# Substitutions at an Antibody Interface: HRDC Domain-Containing Protein

The target is an HRDC domain-containing protein from Flavobacteriaceae.

Target sequence: LQQPGSFMMTEDHIYEVGGSDSIVSAGRSGGTDENLVKILKELRKNVAKKRGLAPYLVFQDPSLEDMALKYPVTIEELGNIHGVGEGKAKKYGQEFIDTISRYVEENDITR

Starting antibody, the first parent sequence: VH: QVQLQESGPGLVKPSETLSLTCTVSGGSISRYTDSWIRQPPGKGLEWIGYINYKGSTTYNPSLKSRVTISVDTSKKQFSLKLSSVTAADTAVYYCARLVFIIGGLTLAIWGQGTMVTVSS VL: QSALTQPASVSGSPGQSITISCTGTSSYIGGGYTISWYQQHPGKAPKFMIYDASNRASGVSNRFSGSKSGNTASLTISGLQAEDEADYYCSSSRIKRDSAFGGGTKLTVL

The structures and the effects on binding are both computed from models, and no experiment has tested them.

## Step 1: H:p.Ile102Phe with H:p.Gly103Glu

H: marks the antibody's heavy chain and L: its light chain, each numbered straight along the sequence shown. Both substitutions fall in CDR-H3. H:Ile102 packs on the target's helical residues Glu42 and Leu43, while the backbone of H:Gly103 hydrogen-bonds to the target's Arg102. What happens when the first becomes phenylalanine and the second glutamate?

Prediction: the pair is predicted to be strongly harmful, and the parent sequence stays as it was. The model no longer places the antibody with confidence, so no new contacts can be read. One possible reason is size: both new side chains are bulkier, and glycine had none at all.

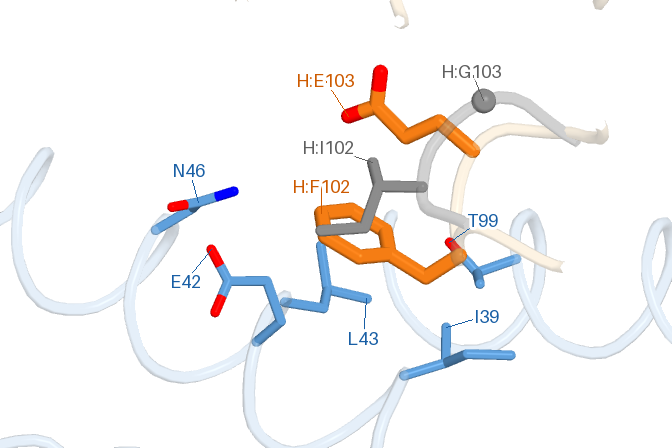
H:p.Ile102Phe and H:p.Gly103Glu laid onto the earlier pose, near target Ile39, Glu42, Leu43, Asn46 and Thr99; old side chains are gray, new ones orange and target residues blue. Only one of the repeated predictions is pictured each time, with dashes for its possible hydrogen bonds; the text follows the consensus of the predictions, so the two can differ.

## Step 2: H:p.Phe100Val with L:p.Thr34Asp

H:Phe100, in CDR-H3, packs on the target's Ile39, Arg102, Tyr103 and Glu106. L:Thr34, in CDR-L1, only grazes the target's Arg102. What do valine at the first position and aspartate at the second do together?

Prediction: strongly harmful, so neither substitution is kept. The variant has no reliable pose to inspect. Valine is smaller and lacks an aromatic ring, which probably costs packing at position 100, but the share due to L:Asp34 cannot be separated.

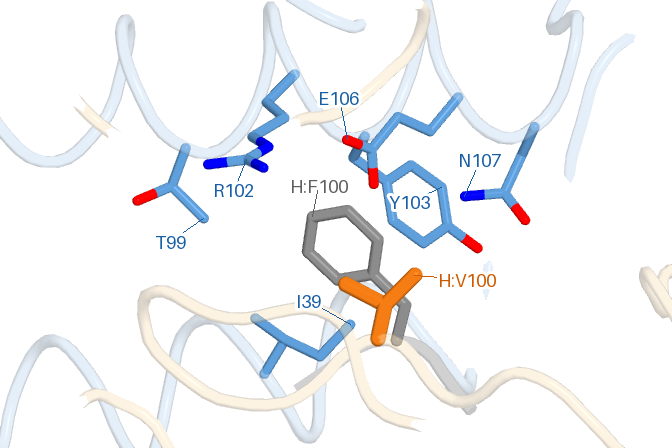
H:p.Phe100Val laid onto the earlier pose, near target Ile39, Thr99, Arg102, Tyr103, Glu106 and Asn107.

## Step 3: H:p.Phe100Leu with H:p.Leu105Phe

H:Phe100 is replaced again, this time by leucine. Further along CDR-H3, H:Leu105 becomes phenylalanine; the leucine packs on the target's Glu106 and also hydrogen-bonds to it through its backbone. Can the loop work with its aromatic residue moved?

Prediction: this double substitution is predicted to be strongly harmful, and the parent sequence is unchanged. Its binding pose is too uncertain to show what replaces the old contacts. Leucine is greasy but not aromatic, so a lost ring at position 100 may again matter, though H:Phe105 could equally be at fault.

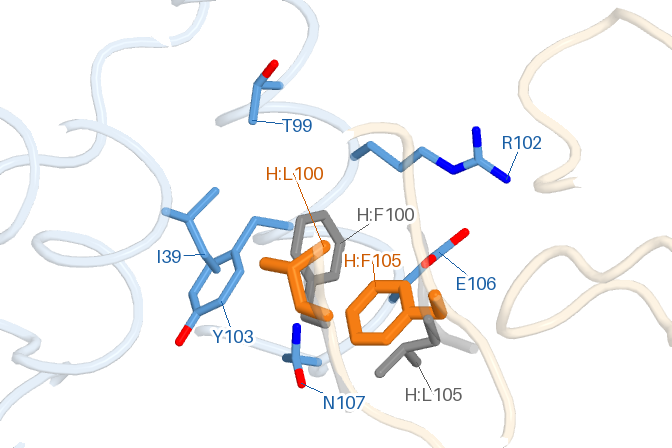
H:p.Phe100Leu and H:p.Leu105Phe laid onto the earlier pose, near target Ile39, Thr99, Arg102, Tyr103, Glu106 and Asn107.

## Step 4: H:p.Ser30Asp

H:Ser30 sits in CDR-H1 and makes no lasting contact with the target. Does a negative charge there change anything?

Prediction: the substitution is predicted to be harmless, with no real gain either, and it is not carried forward. The modelled pose shifts, yet H:Asp30 also finds no stable partner. A side chain without a partner would be expected to matter little.

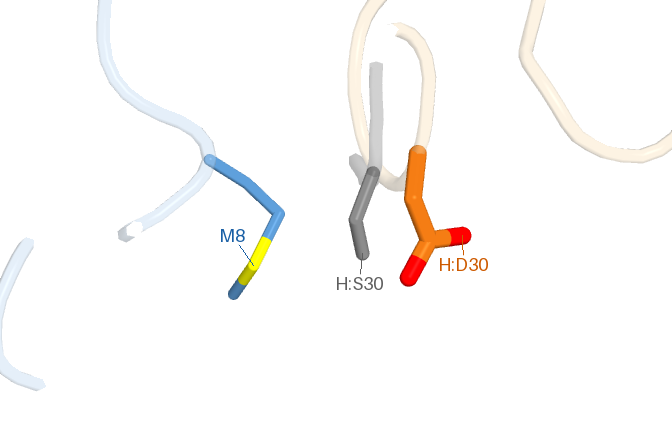
H:p.Ser30Asp, with the old antibody laid onto the new pose, near target Met8.

## Step 5: L:p.Lys96Ser

L:Lys96, in CDR-L3, forms a salt bridge with the target's Asp108, in the loop after the long final helix. What follows when this lysine alone becomes serine?

Prediction: L:p.Lys96Ser is predicted to be strongly harmful, and the lysine stays in the parent sequence. The model loses confidence in where the antibody sits. Serine carries no charge, so the likely reason is that Asp108 loses its positive partner.

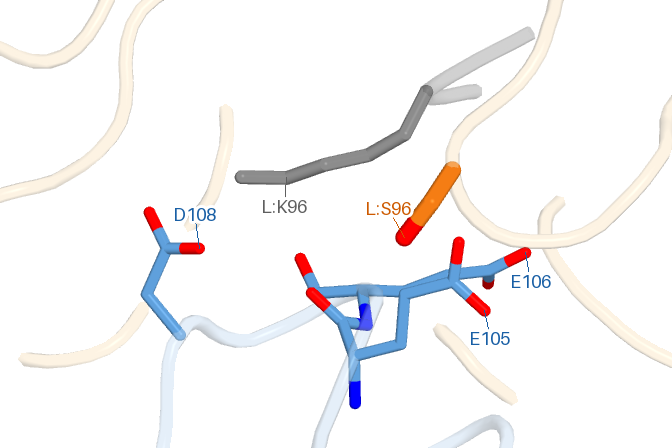
L:p.Lys96Ser laid onto the earlier pose, near target Glu105, Glu106 and Asp108.

## Step 6: H:p.Tyr53His

In CDR-H2, H:Tyr53 lightly touches the target's Asn107, close to the end of the helix. How does histidine, a smaller ring, compare?

Prediction: harmful, though less severely than the losses above, and the parent sequence keeps its tyrosine. The variant's pose is not dependable. Histidine's smaller size may weaken the touch on Asn107, but so slight a contact does not fully explain the result.

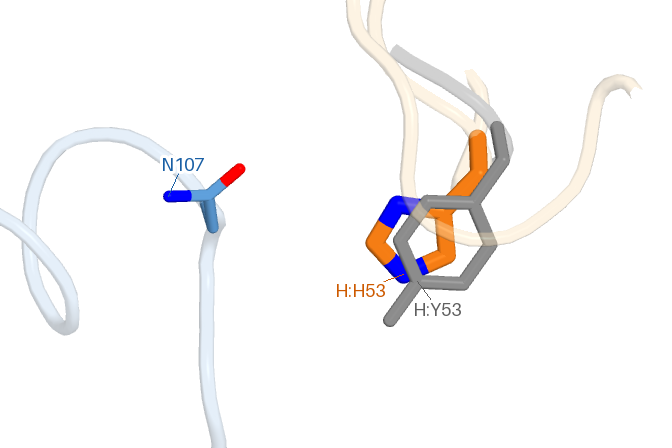
H:p.Tyr53His laid onto the earlier pose, near target Asn107.

## Step 7: H:p.Ile102Asn with L:p.Lys96Ile

H:Ile102, which packs on the target's Glu42 and Leu43, becomes polar asparagine. At the same time L:Lys96, the salt-bridge partner of Asp108, becomes greasy isoleucine. What is the combined effect?

Prediction: together they are predicted to be strongly harmful, and both are dropped. Again the modelled complex is too unsure for its contacts to be trusted. Losing the lysine's charge is a sufficient suspect, since L:p.Lys96Ser did similar damage alone; this step therefore says little about H:Asn102.

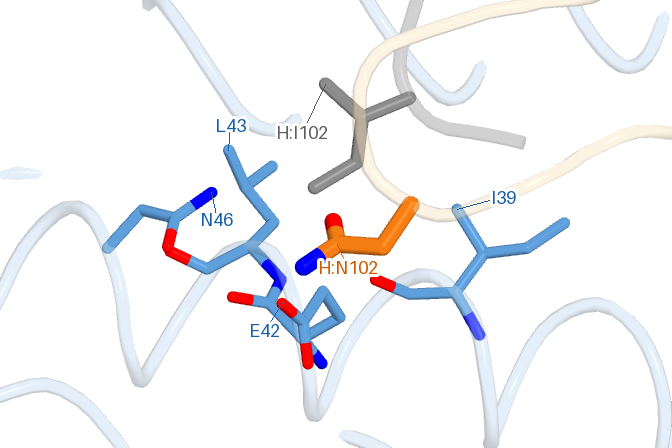
H:p.Ile102Asn laid onto the earlier pose, near target Ile39, Glu42, Leu43 and Asn46.

## Step 8: H:p.Ile29Asp

H:Ile29, in CDR-H1, has no steady contact with the target. What does swapping this greasy residue for a negatively charged one do?

Prediction: the substitution is predicted to be strongly helpful, and H:Asp29 enters the parent sequence. The pose shifts, and the gains appear elsewhere: H:Tyr53 now hydrogen-bonds to the backbone of the target's Asn107, and L:Lys96 packs on Glu106. H:Asp29 itself has no steady contact here, so the contacts do not show directly why it helps.

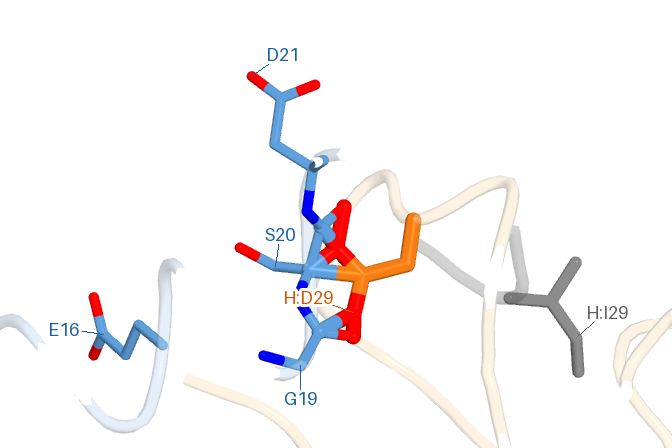
H:p.Ile29Asp, with the old antibody laid onto the new pose, near target Glu16, Gly19, Ser20 and Asp21.

## Step 9: H:p.Phe100Tyr with H:p.Ile102Asn

In the current parent sequence, H:Phe100 packs on the target's Ile39, Arg102 and Tyr103, and H:Ile102 packs on Glu42 and Leu43. What if the first gains a hydroxyl group and the second becomes asparagine?

Prediction: helpful, and both substitutions are carried forward. H:Tyr100 packs on the same three residues plus Glu106, and hydrogen-bonds to Glu106 and to the backbone of Tyr103. H:Asn102 packs on Asn46, and its backbone hydrogen-bonds to Glu42. H:Thr33 gains a hydrogen bond to Glu106, while the backbone bond from H:Leu105 to that residue is lost. Tyrosine probably helps by keeping the ring and adding a polar group, but the two substitutions share the credit.

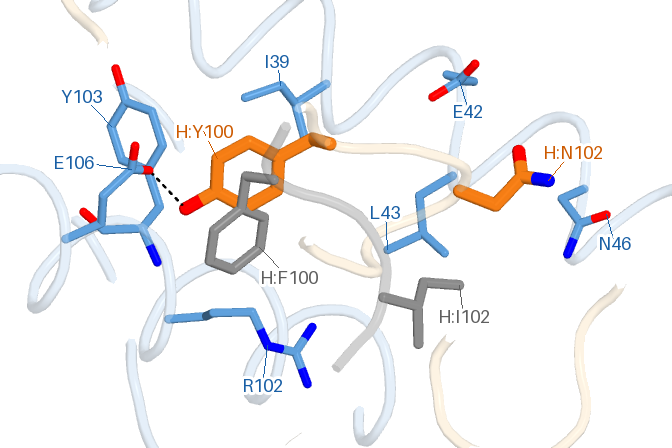
H:p.Phe100Tyr and H:p.Ile102Asn, with the old antibody laid onto the new pose, near target Ile39, Glu42, Leu43, Asn46, Arg102, Tyr103 and Glu106.

## Step 10: H:p.Tyr53His with L:p.Lys96Asn

H:Tyr53 now packs on the target's Asn107. L:Lys96 packs on Glu105 and Glu106 and keeps its salt bridge with Asp108. How does the improved parent sequence take histidine and asparagine at these positions?

Prediction: the pair is predicted to be strongly harmful, and the parent sequence stands. No trustworthy pose emerges. Asparagine is polar but uncharged, so the missing positive charge beside three acidic residues is a plausible cause, with H:His53 possibly adding to it.

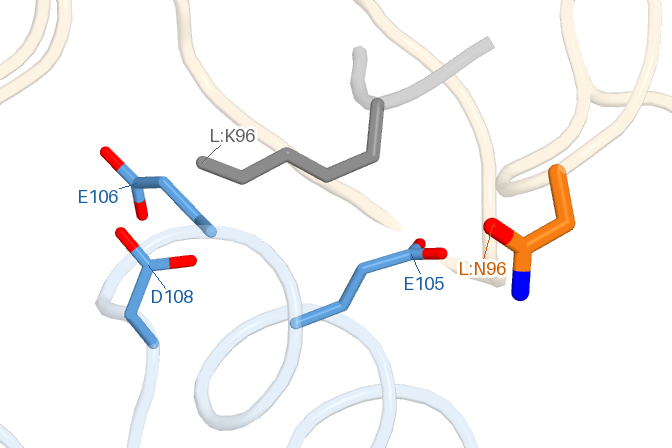
L:p.Lys96Asn laid onto the earlier pose, near target Glu105, Glu106 and Asp108.

## Step 11: H:p.Ser56Thr with L:p.Ile95Phe

H:Ser56, in CDR-H2, comes only faintly near the target's Asp108. L:Ile95, in CDR-L3, packs on Glu106. What do a slightly larger threonine and a much larger phenylalanine bring?

Prediction: strongly harmful, so both are left out. This happens even though H:Thr56 packs on Asp108 and hydrogen-bonds to it, and L:Phe95 still packs on Glu106. The pose shifts, and L:Arg94 loses its salt bridge with Glu105. That lost charge pairing may outweigh the new contacts, but the pair does not reveal which substitution is responsible.

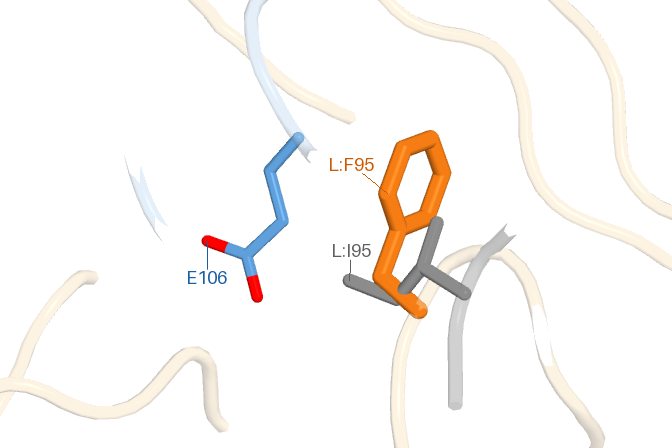
L:p.Ile95Phe near target Glu106.

## Step 12: H:p.Ser30Asp with H:p.Arg31Lys

H:Ser30 still has no steady partner. Its neighbor H:Arg31 forms a salt bridge with the target's Asp33 and a hydrogen bond to Tyr103. Does it matter if they become aspartate and lysine?

Prediction: the two are predicted to be harmless, making no clear difference, and the parent sequence does not change. H:Asp30 only skims Ser20 and Asp21. H:Lys31 keeps the salt bridge with Asp33 and packs on Asn35, but the bond to Tyr103 is gone. The retained positive charge may be why little is lost.

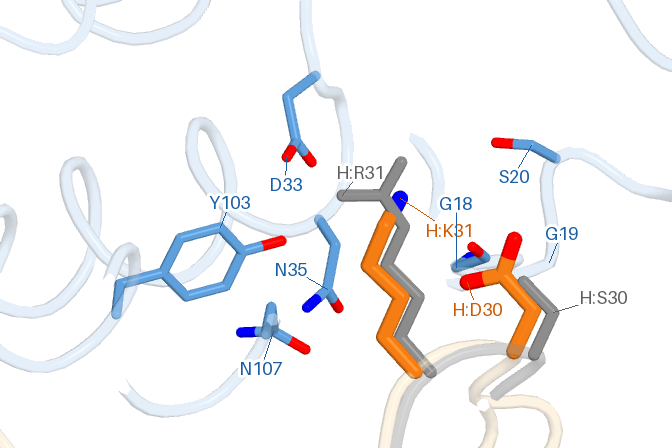
H:p.Ser30Asp and H:p.Arg31Lys, with the old antibody laid onto the new pose, near target Gly18, Gly19, Ser20, Asp33, Asn35, Tyr103 and Asn107.

## Step 13: H:p.Arg31Lys with H:p.Ala108Gly

Lysine returns at H:31, where the parent's arginine pairs with Asp33 and Tyr103. Its companion now is glycine in place of H:Ala108, a CDR-H3 residue without a steady target contact. Is this combination any different?

Prediction: it is predicted to be helpful, and both substitutions join the parent sequence. H:Lys31 holds the salt bridge with Asp33 and packs on Asp33, Asn107 and Ile109. H:Gly108 still touches nothing steadily. The lysine contacts may contribute, but neither substitution can claim the gain alone.

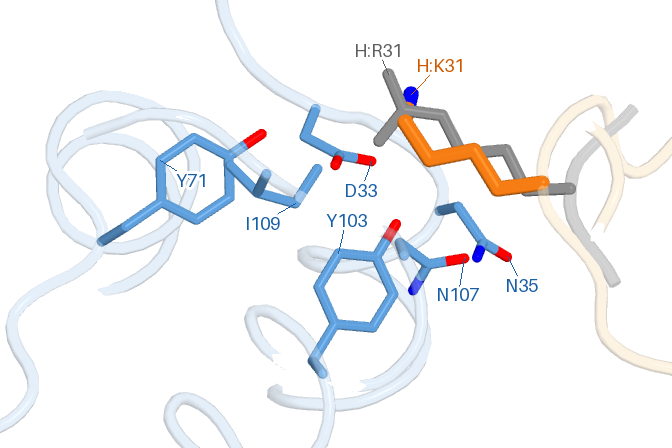
H:p.Arg31Lys near target Asp33, Asn35, Tyr71, Tyr103, Asn107 and Ile109.

## Step 14: H:p.Gly103Ser with L:p.Thr34Asp

The backbone of H:Gly103 hydrogen-bonds to the target's Thr99 and Arg102, and L:Thr34 just brushes Arg102. What happens with a small serine at the first and an acid at the second?

Prediction: strongly harmful, and the parent sequence is retained. The model cannot settle on a pose. Even serine's small side chain may disturb a spot that suits glycine, yet L:Asp34 may share the blame, despite its charge being opposite to that of Arg102.

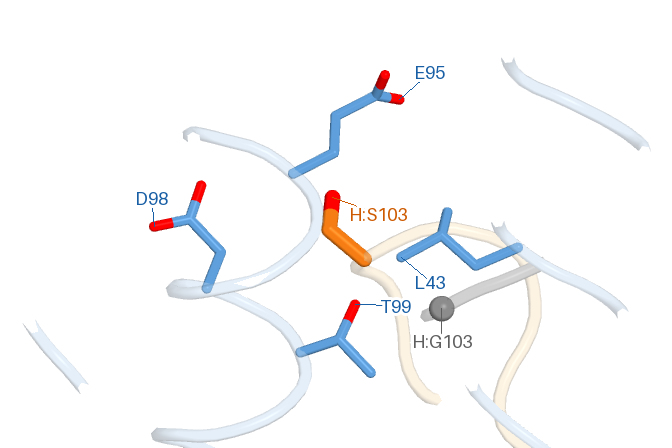
H:p.Gly103Ser near target Leu43, Glu95, Asp98 and Thr99.

## The overall best design

The best design carries H:p.Ile29Asp, H:p.Arg31Lys, H:p.Phe100Tyr, H:p.Ile102Asn and H:p.Ala108Gly. Its predicted binding is far better than that of the starting antibody.

Final sequence: VH: QVQLQESGPGLVKPSETLSLTCTVSGGSDSKYTDSWIRQPPGKGLEWIGYINYKGSTTYNPSLKSRVTISVDTSKKQFSLKLSSVTAADTAVYYCARLVYINGGLTLGIWGQGTMVTVSS VL: QSALTQPASVSGSPGQSITISCTGTSSYIGGGYTISWYQQHPGKAPKFMIYDASNRASGVSNRFSGSKSGNTASLTISGLQAEDEADYYCSSSRIKRDSAFGGGTKLTVL

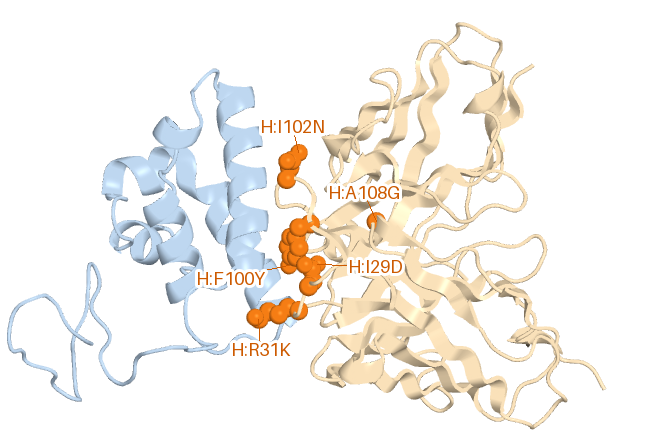
The whole final complex, with the target in pale blue, the binder in pale orange and the side chains that differ from the start as orange spheres.

## What this target wants from a binder

The predictions favor a positive charge at L:96, facing Glu105, Glu106 and Asp108. Serine alone fails there, and isoleucine and asparagine fail in company. L:Arg94, paired with Glu105, fits the same pattern but was never substituted.

At H:100 they favor an aromatic side chain, best seen with tyrosine, which packs between Ile39 and Glu106 and adds hydrogen bonds. Valine and leucine are to be avoided, though each was tested with a partner. At H:103 glycine looks safest, since glutamate and serine both fared badly in pairs. H:102 accepts asparagine beside H:Tyr100; phenylalanine there was tried only alongside H:Glu103.

In CDR-H1, aspartate at H:29 is strongly favored on its own. In the final model it forms a salt bridge with Lys38, although that contact was not seen when it first appeared. H:31 suits a positive charge near Asp33, with lysine at least tolerated, while H:30 seems indifferent to aspartate. In CDR-H2, tyrosine is preferred over histidine at H:53, beside Asn107.

A new contact is not enough by itself: H:Thr56 gained one in a pair that still lost badly.